Side-chain substitutions in a minibinder against a Romboutsia IrrE N-terminal-like domain-containing protein

This site asks a binder to cover nonpolar side chains while accommodating the charges around them. On the target, an IrrE N-terminal-like domain-containing protein from Romboutsia, strands bearing aromatic and aliphatic residues are flanked by an acidic loop and a helical stretch of mixed charge. Burying nonpolar surface is generally favorable, but taking water away from a charged group is costly unless it finds a partner.

Target sequence: MNLKYIKEKVRILKKYYPGYSALELLHQFKVVTSCFDDILGTDLPEGCYFKIGNTKYVLIDPNLSDEDKKRVYTHELGHVLLHPDINTLEVEKYDPILYEKLEKEADTFVAEFLLDDDVFMKYFTGCNYKIANHEKIPVRYVNIKVNNLDKSVKKHYEQLFATNSHYVSY

Starting design, a 71-residue minibinder: SEAREKRTLFAIIDFLIREVGAAYARTGSPDDRRSLQELEDLFAALARGEIDVDTAAARLQDIVDRFLARQ

All structures here are computed rather than measured, as is every verdict on whether a substitution strengthens binding, weakens it or leaves it alone. Each mutant is made from and compared with the working design, meaning the best design up to that point.

In the starting model, the binder's helix 1 supplies most of the interface. Its Thr8, Ala11 and Ile12 rest on target Leu89, Phe36 and Phe50, respectively, and its Phe15 lies across the target's strands. From helix 3, Asp54 forms a salt bridge with target Lys93, and Val64 meets target Ile52.

Ala11Lys, in helix 1, weakens predicted binding. The alanine methyl group sits against target Phe36, whereas the lysine mutant cannot be placed on the target with confidence. A long, charged side chain may simply not fit beside this loop, even though acidic residues are nearby.

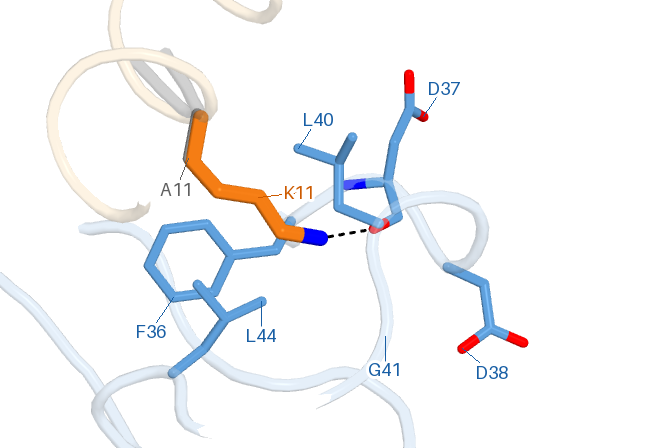
Ala11Lys, with the old side chain in gray, the new one in orange and target residues, including Phe36, Asp37 and Leu40, in blue. Only one of the repeated predictions is pictured each time, with dashes for its possible hydrogen bonds; only those that persist from model to model count as bonds in the text.

Ile12Val and Asp14His, made together in helix 1, underperform in silico. Beforehand, Ile12 touches target Phe50 and Asp14 lies near the like charge of target Asp37; afterward, there is no reliable model of the complex. Valine removes a carbon from a nonpolar contact and histidine removes a negative charge, but their effects cannot be separated.

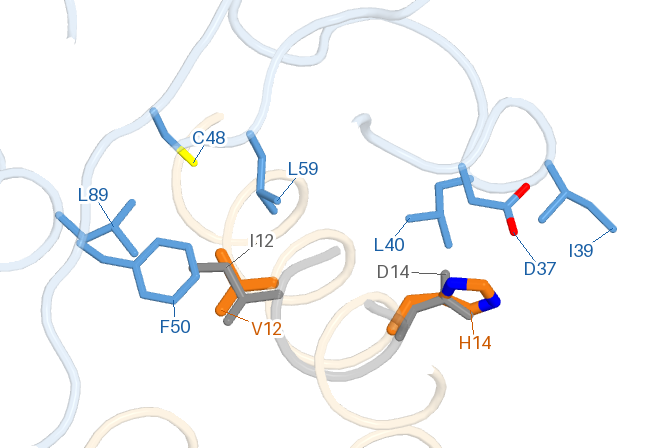
Ile12Val and Asp14His, with target residues including Asp37, Cys48 and Phe50.

With Asp14Glu alone, predicted affinity falls. Glutamate keeps the negative charge found near target Asp37 and carries it on a longer arm. That could aggravate the repulsion, although the mutant's binding geometry is too uncertain to confirm it. The starting sequence remains the working design.

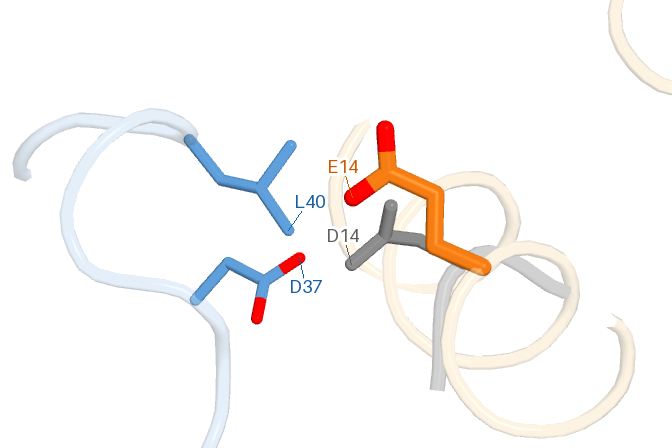
Asp14Glu beside target Asp37 and Leu40.

Glu5Arg, near the beginning of helix 1, makes predicted binding much stronger. The glutamate only grazes target Leu89 and Lys93. Arginine donates a hydrogen bond to the backbone of Leu89 and lies against Leu89, Glu92 and Lys93, gains that apparently outweigh placing a positive charge near the lysine. In helix 3, Asp54 also gains contact with target Tyr94, and Gln61 with target Ile52. This mutant becomes the working design.

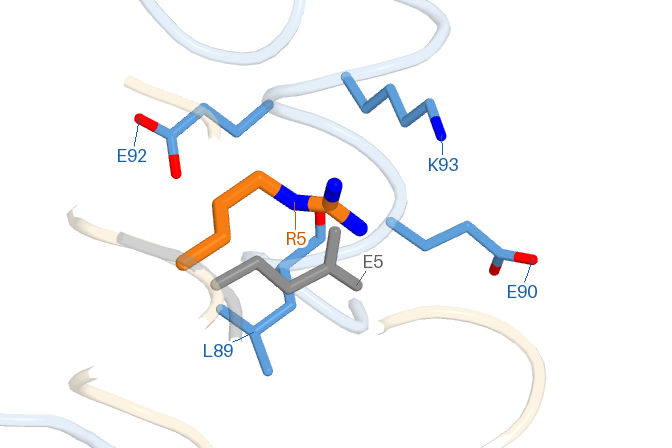
Glu5Arg with target Leu89, Glu90, Glu92 and Lys93.

Asp52Ser, in a binder loop, lowers predicted affinity. Neither aspartate nor serine has a lasting contact with the target, so the interface does not explain the loss. Asp52 stays.

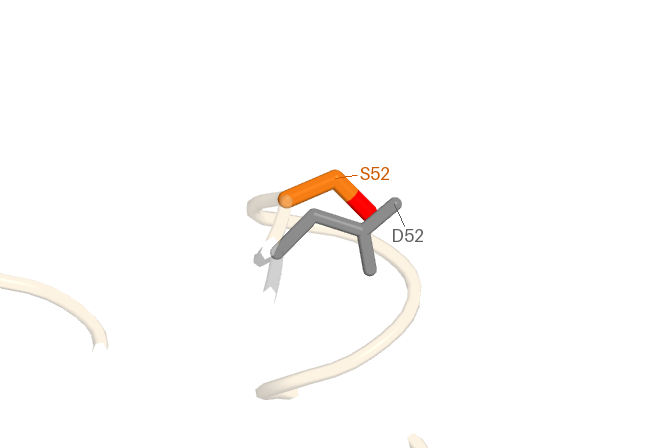
Asp52Ser, with no target residue close enough to be drawn.

The Ile12Phe mutant underperforms the working design in silico. Isoleucine at this stage nestles against target Cys48 and Phe50. The phenyl ring keeps Phe50 and reaches target Ile52, Tyr57 and Leu59, but gives up Cys48, while binder Asp54 stops packing against target Tyr94. The larger ring may shift the way the binder sits, a reminder that touching more residues need not mean a better fit.

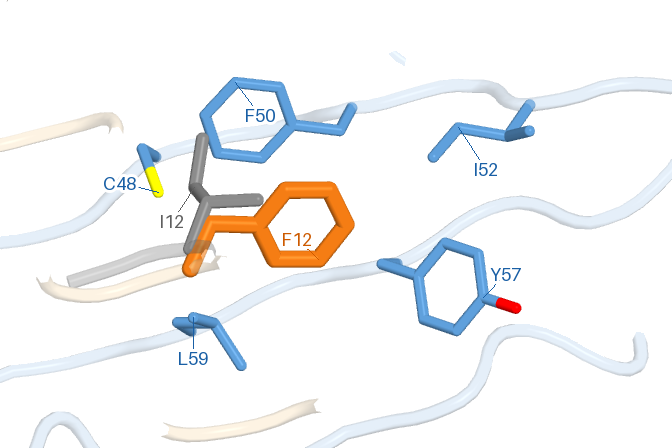
Ile12Phe among target Cys48, Phe50, Ile52, Tyr57 and Leu59.

Phe15His, in helix 1, causes a large fall in predicted affinity. In the working design, phenylalanine covers target Ser34, Phe50, Tyr57 and Leu59, a mostly nonpolar patch on the strands. With histidine, no dependable bound arrangement emerges. Its ring is aromatic too, but is smaller and more polar, and probably covers this patch poorly.

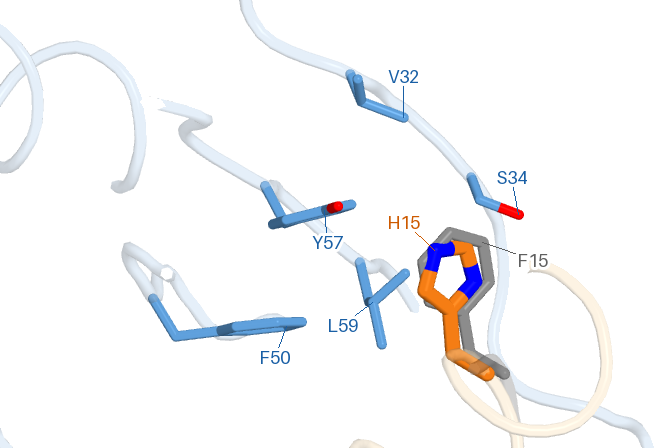
Phe15His with target Val32, Ser34, Phe50, Tyr57 and Leu59.

When Asp14His in helix 1 is paired with Asp54Tyr in helix 3, predicted binding is weaker. His14 rests against target Asp37, replacing a like-charge pairing. Tyr54 leans on target Lys93 but lacks the aspartate's salt bridge to it, as well as its hydrogen bond and packing with target Tyr94. Binder Arg5 also rearranges, leaving Lys93 and trading its hydrogen bond to target Leu89 for a salt bridge with target Glu92. The lost polar contacts are a plausible cause, though neither substitution is tested alone.

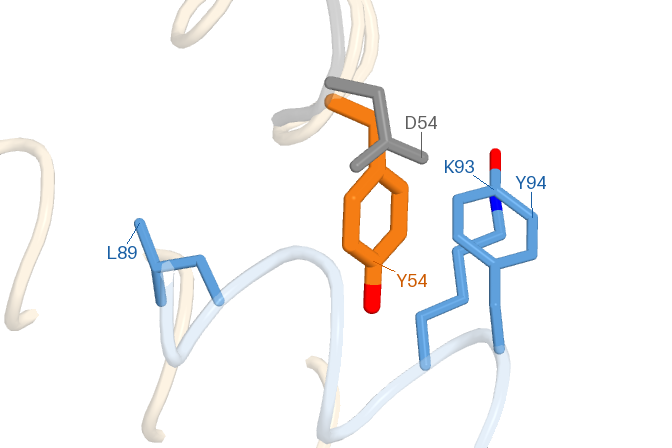
Asp54Tyr near target Leu89, Lys93 and Tyr94.

Arg18His, further along helix 1, reduces predicted affinity. Arginine makes a hydrogen bond to the backbone of target Cys35, while histidine only brushes target Asp37. The shorter side chain seems unable to span the distance to the strand.

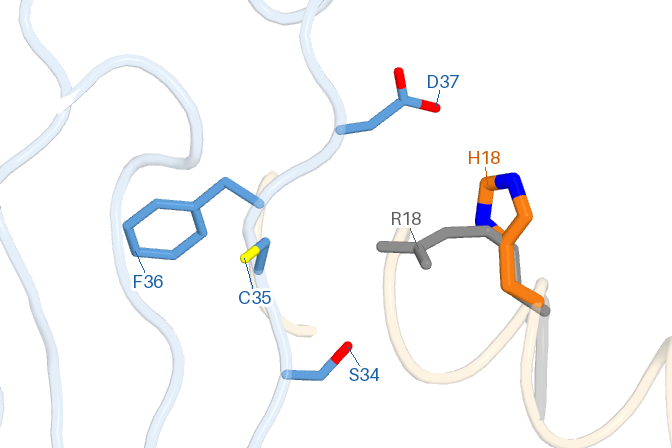
Arg18His alongside target Ser34, Cys35, Phe36 and Asp37.

The helix 1 pair Arg7Tyr and Phe15His underperforms by a wide margin in silico. Arg7 has only glancing contact with target Leu40, Asp43 and Leu44, while Phe15 is seated on the strands; the mutant's contacts cannot be assigned reliably. Phe15His alone produces a large loss and could account for this one, so little can be concluded about the tyrosine.

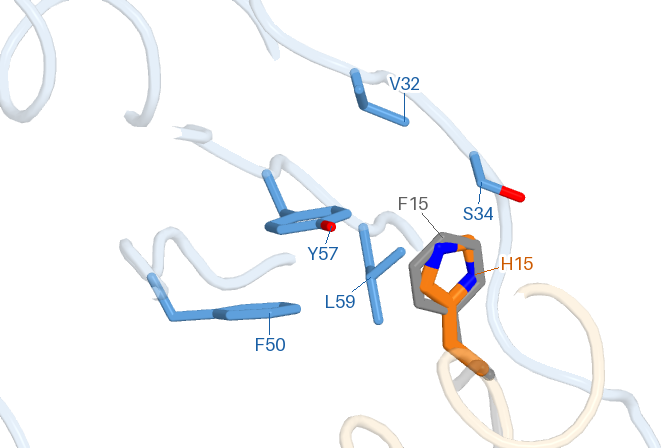
Phe15His in this double mutant, with target residues including Phe50, Tyr57 and Leu59.

Combining Asp14Val with Phe15His leaves predicted binding much weaker. Valine removes the negative charge beside target Asp37, but histidine again replaces the phenyl ring on the strands, and the binder's position becomes uncertain. Any relief of repulsion appears too small to make up for losing Phe15.

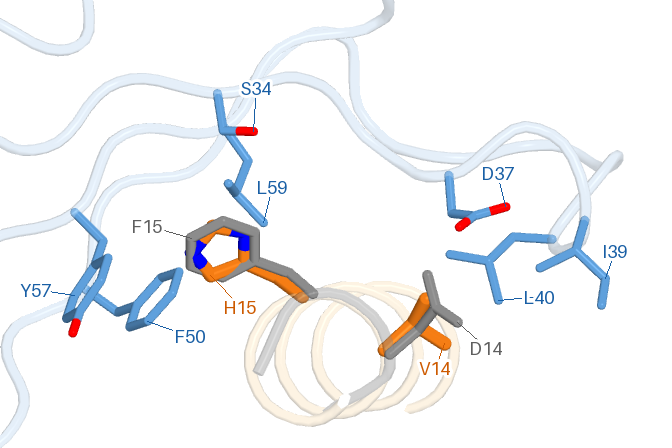
Asp14Val and Phe15His, with target residues including Asp37, Leu40, Phe50 and Tyr57.

With Ile12Gly, predicted affinity falls steeply. The side chain that meets target Cys48 and Phe50 is gone entirely, and no well-defined complex is predicted. Glycine probably leaves a gap and may also loosen the helix. Taken with the phenylalanine result, this suggests that position 12 suits a nonpolar side chain of intermediate size.

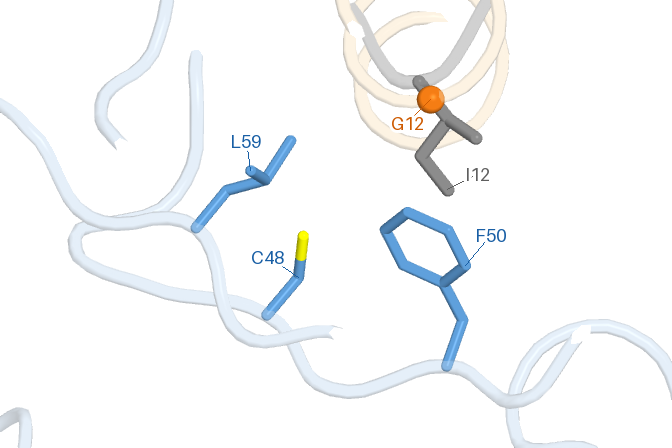
Ile12Gly opposite target Cys48, Phe50 and Leu59.

Phe15Ile greatly weakens predicted binding. The ring's contacts with target Ser34, Phe50, Tyr57 and Leu59 give way to a model too uncertain to interpret. Isoleucine is nonpolar but branched, and histidine is flat but polar. Since both fare badly, the patch seems to need the breadth and nonpolar character that phenylalanine combines.

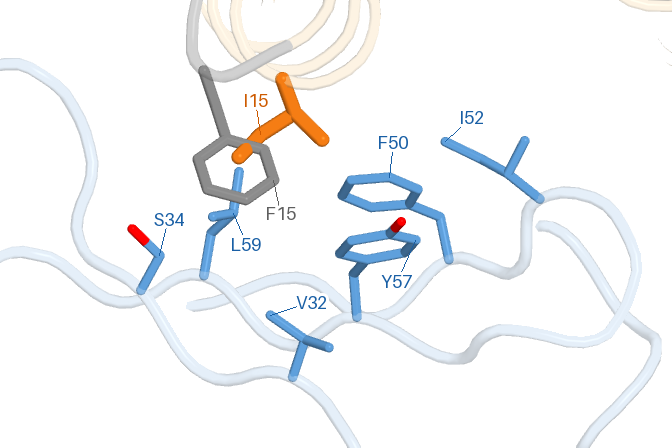
Phe15Ile with target residues including Ser34, Phe50, Tyr57 and Leu59.

Ala11Arg heavily underperforms the working design in silico. Alanine tucks against target Phe36, whereas the arginine mutant has no trustworthy placement. As with lysine, the likely difficulty is fitting a long, charged group into a small space.

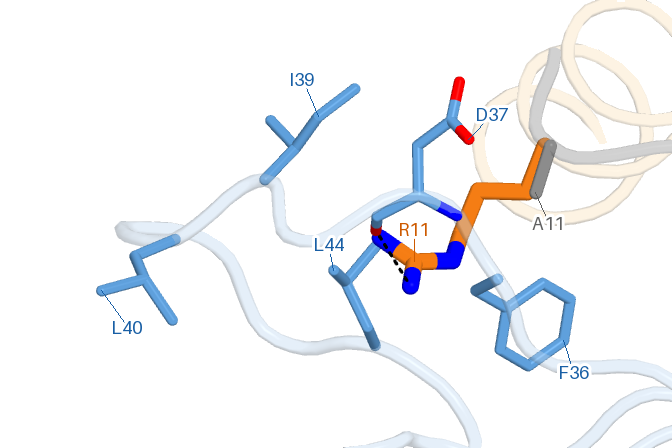
Ala11Arg beside target residues including Phe36, Asp37 and Leu40.

For Ala11Val, predicted binding is weaker. Valine keeps the contact with target Phe36 and adds Pro45. Elsewhere in helix 1, the Ser1 backbone gains a hydrogen bond to target Glu92, Arg7 gains one to the backbone of target Asp43, and Leu16 meets target Ile52. Helix 3 loses ground, however, as Asp54 parts from target Tyr94 and Gln61 from Ile52. Even modest extra bulk at position 11 may tilt the binder at that helix's expense.

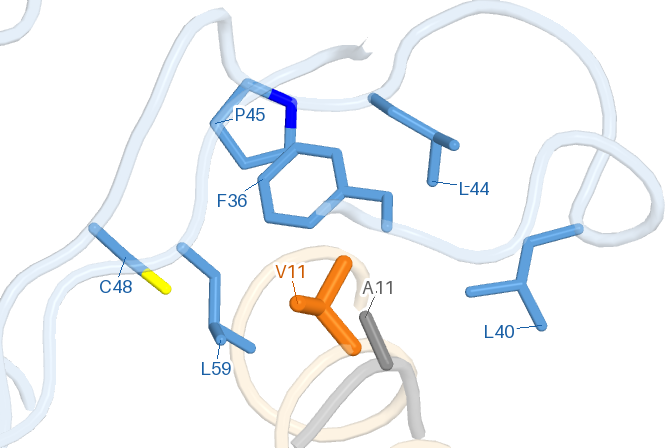
Ala11Val with target residues including Phe36, Leu44 and Pro45.

With Ala11Gly, predicted affinity rises. Where alanine presses on target Phe36, glycine only skims Phe36, Leu40 and Leu59, so added contact is not the explanation. Every larger residue tried here does worse than alanine, which suggests a tight spot where removing the methyl group lets the helix settle more comfortably. Gly11 joins Arg5 in the working design.

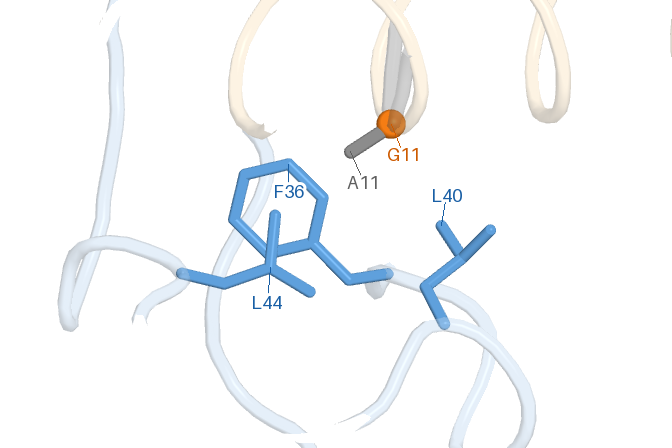
Ala11Gly next to target Phe36, Leu40 and Leu44.

Asp65Leu, in helix 3, far outperforms the updated working design in silico. Aspartate makes a hydrogen bond to the backbone of target Gly53, and leucine instead lies against target Ile52. Binder Arg5 also picks up contact with target Glu92, and Leu16 with target Tyr57. Covering Ile52 with a nonpolar group is probably worth more than a hydrogen bond that holds a carboxylate next to a greasy surface. Leu65 is carried forward.

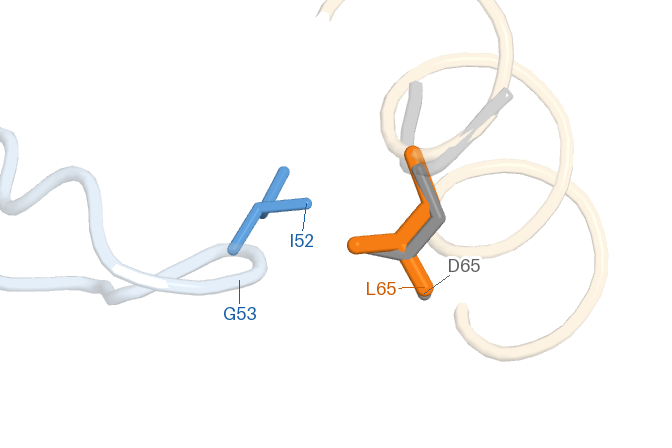
Asp65Leu with target Ile52 and Gly53.

Phe10Leu in helix 1 and Ala57Trp in helix 3 together make predicted binding stronger. Phe10 has marginal contact with target Leu40, and the leucine has no persistent partner. Ala57 has none either, but tryptophan reaches target Phe50, Asn87 and Leu89 and forms a hydrogen bond with Asn87. Binder Gln61 gains contact with target Ile52 as Leu68 loses it, and Arg5 no longer lies against target Glu92. The indole, with its broad face and NH donor, suits this mixed surface chemically, but the improvement can be credited only to the pair. Both are kept.

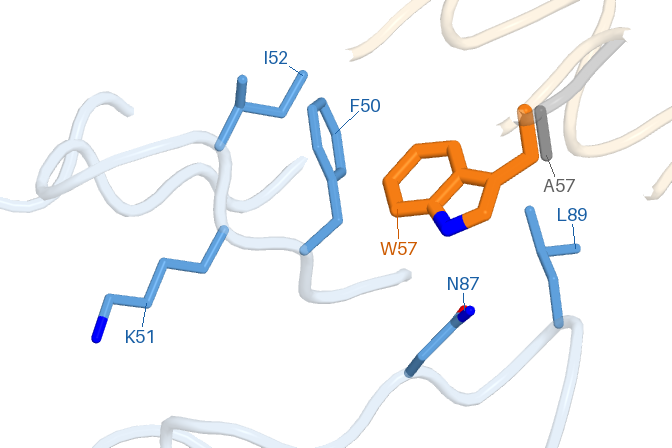
Ala57Trp among target residues including Phe50, Asn87 and Leu89.

The best design overall carries Glu5Arg, Phe10Leu, Ala11Gly, Ala57Trp and Asp65Leu. Its predicted binding is much stronger than that of the starting design, and its interface is modelled with confidence.

Final sequence: SEARRKRTLLGIIDFLIREVGAAYARTGSPDDRRSLQELEDLFAALARGEIDVDTAWARLQDIVLRFLARQ

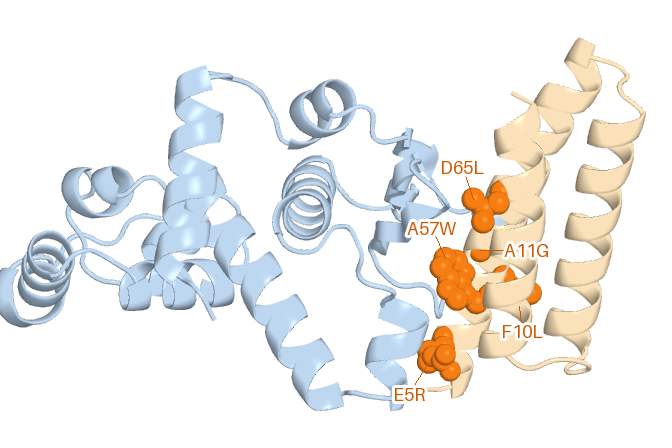
The whole final complex, with the target in pale blue, the binder in pale orange and the side chains that differ from the start as orange spheres.

For this target, the predictions favor a closely fitted nonpolar center on binder helix 1: phenylalanine at position 15 over the strands, a medium-sized aliphatic residue such as isoleucine at 12 against target Cys48 and Phe50, and glycine at 11 beside target Phe36. On helix 3, they favor leucine at 65, which joins Gln61 and Val64 around target Ile52. Tryptophan at 57, assessed only together with Leu10, extends the interface to target Asn87.

Around that center, the predictions favor polar side chains that reach a definite partner: arginine at 5 and 18 for the backbones of target Leu89 and Cys35, and aspartate at 54 for target Lys93 and Tyr94. They disfavor added bulk at 11, glycine or phenylalanine at 12, a polar ring or branched aliphatic group at 15, and histidine at 18. They also give no reason to replace binder Asp14 or Asp52, although the first sits near a like charge and the second has no steady hold on the target.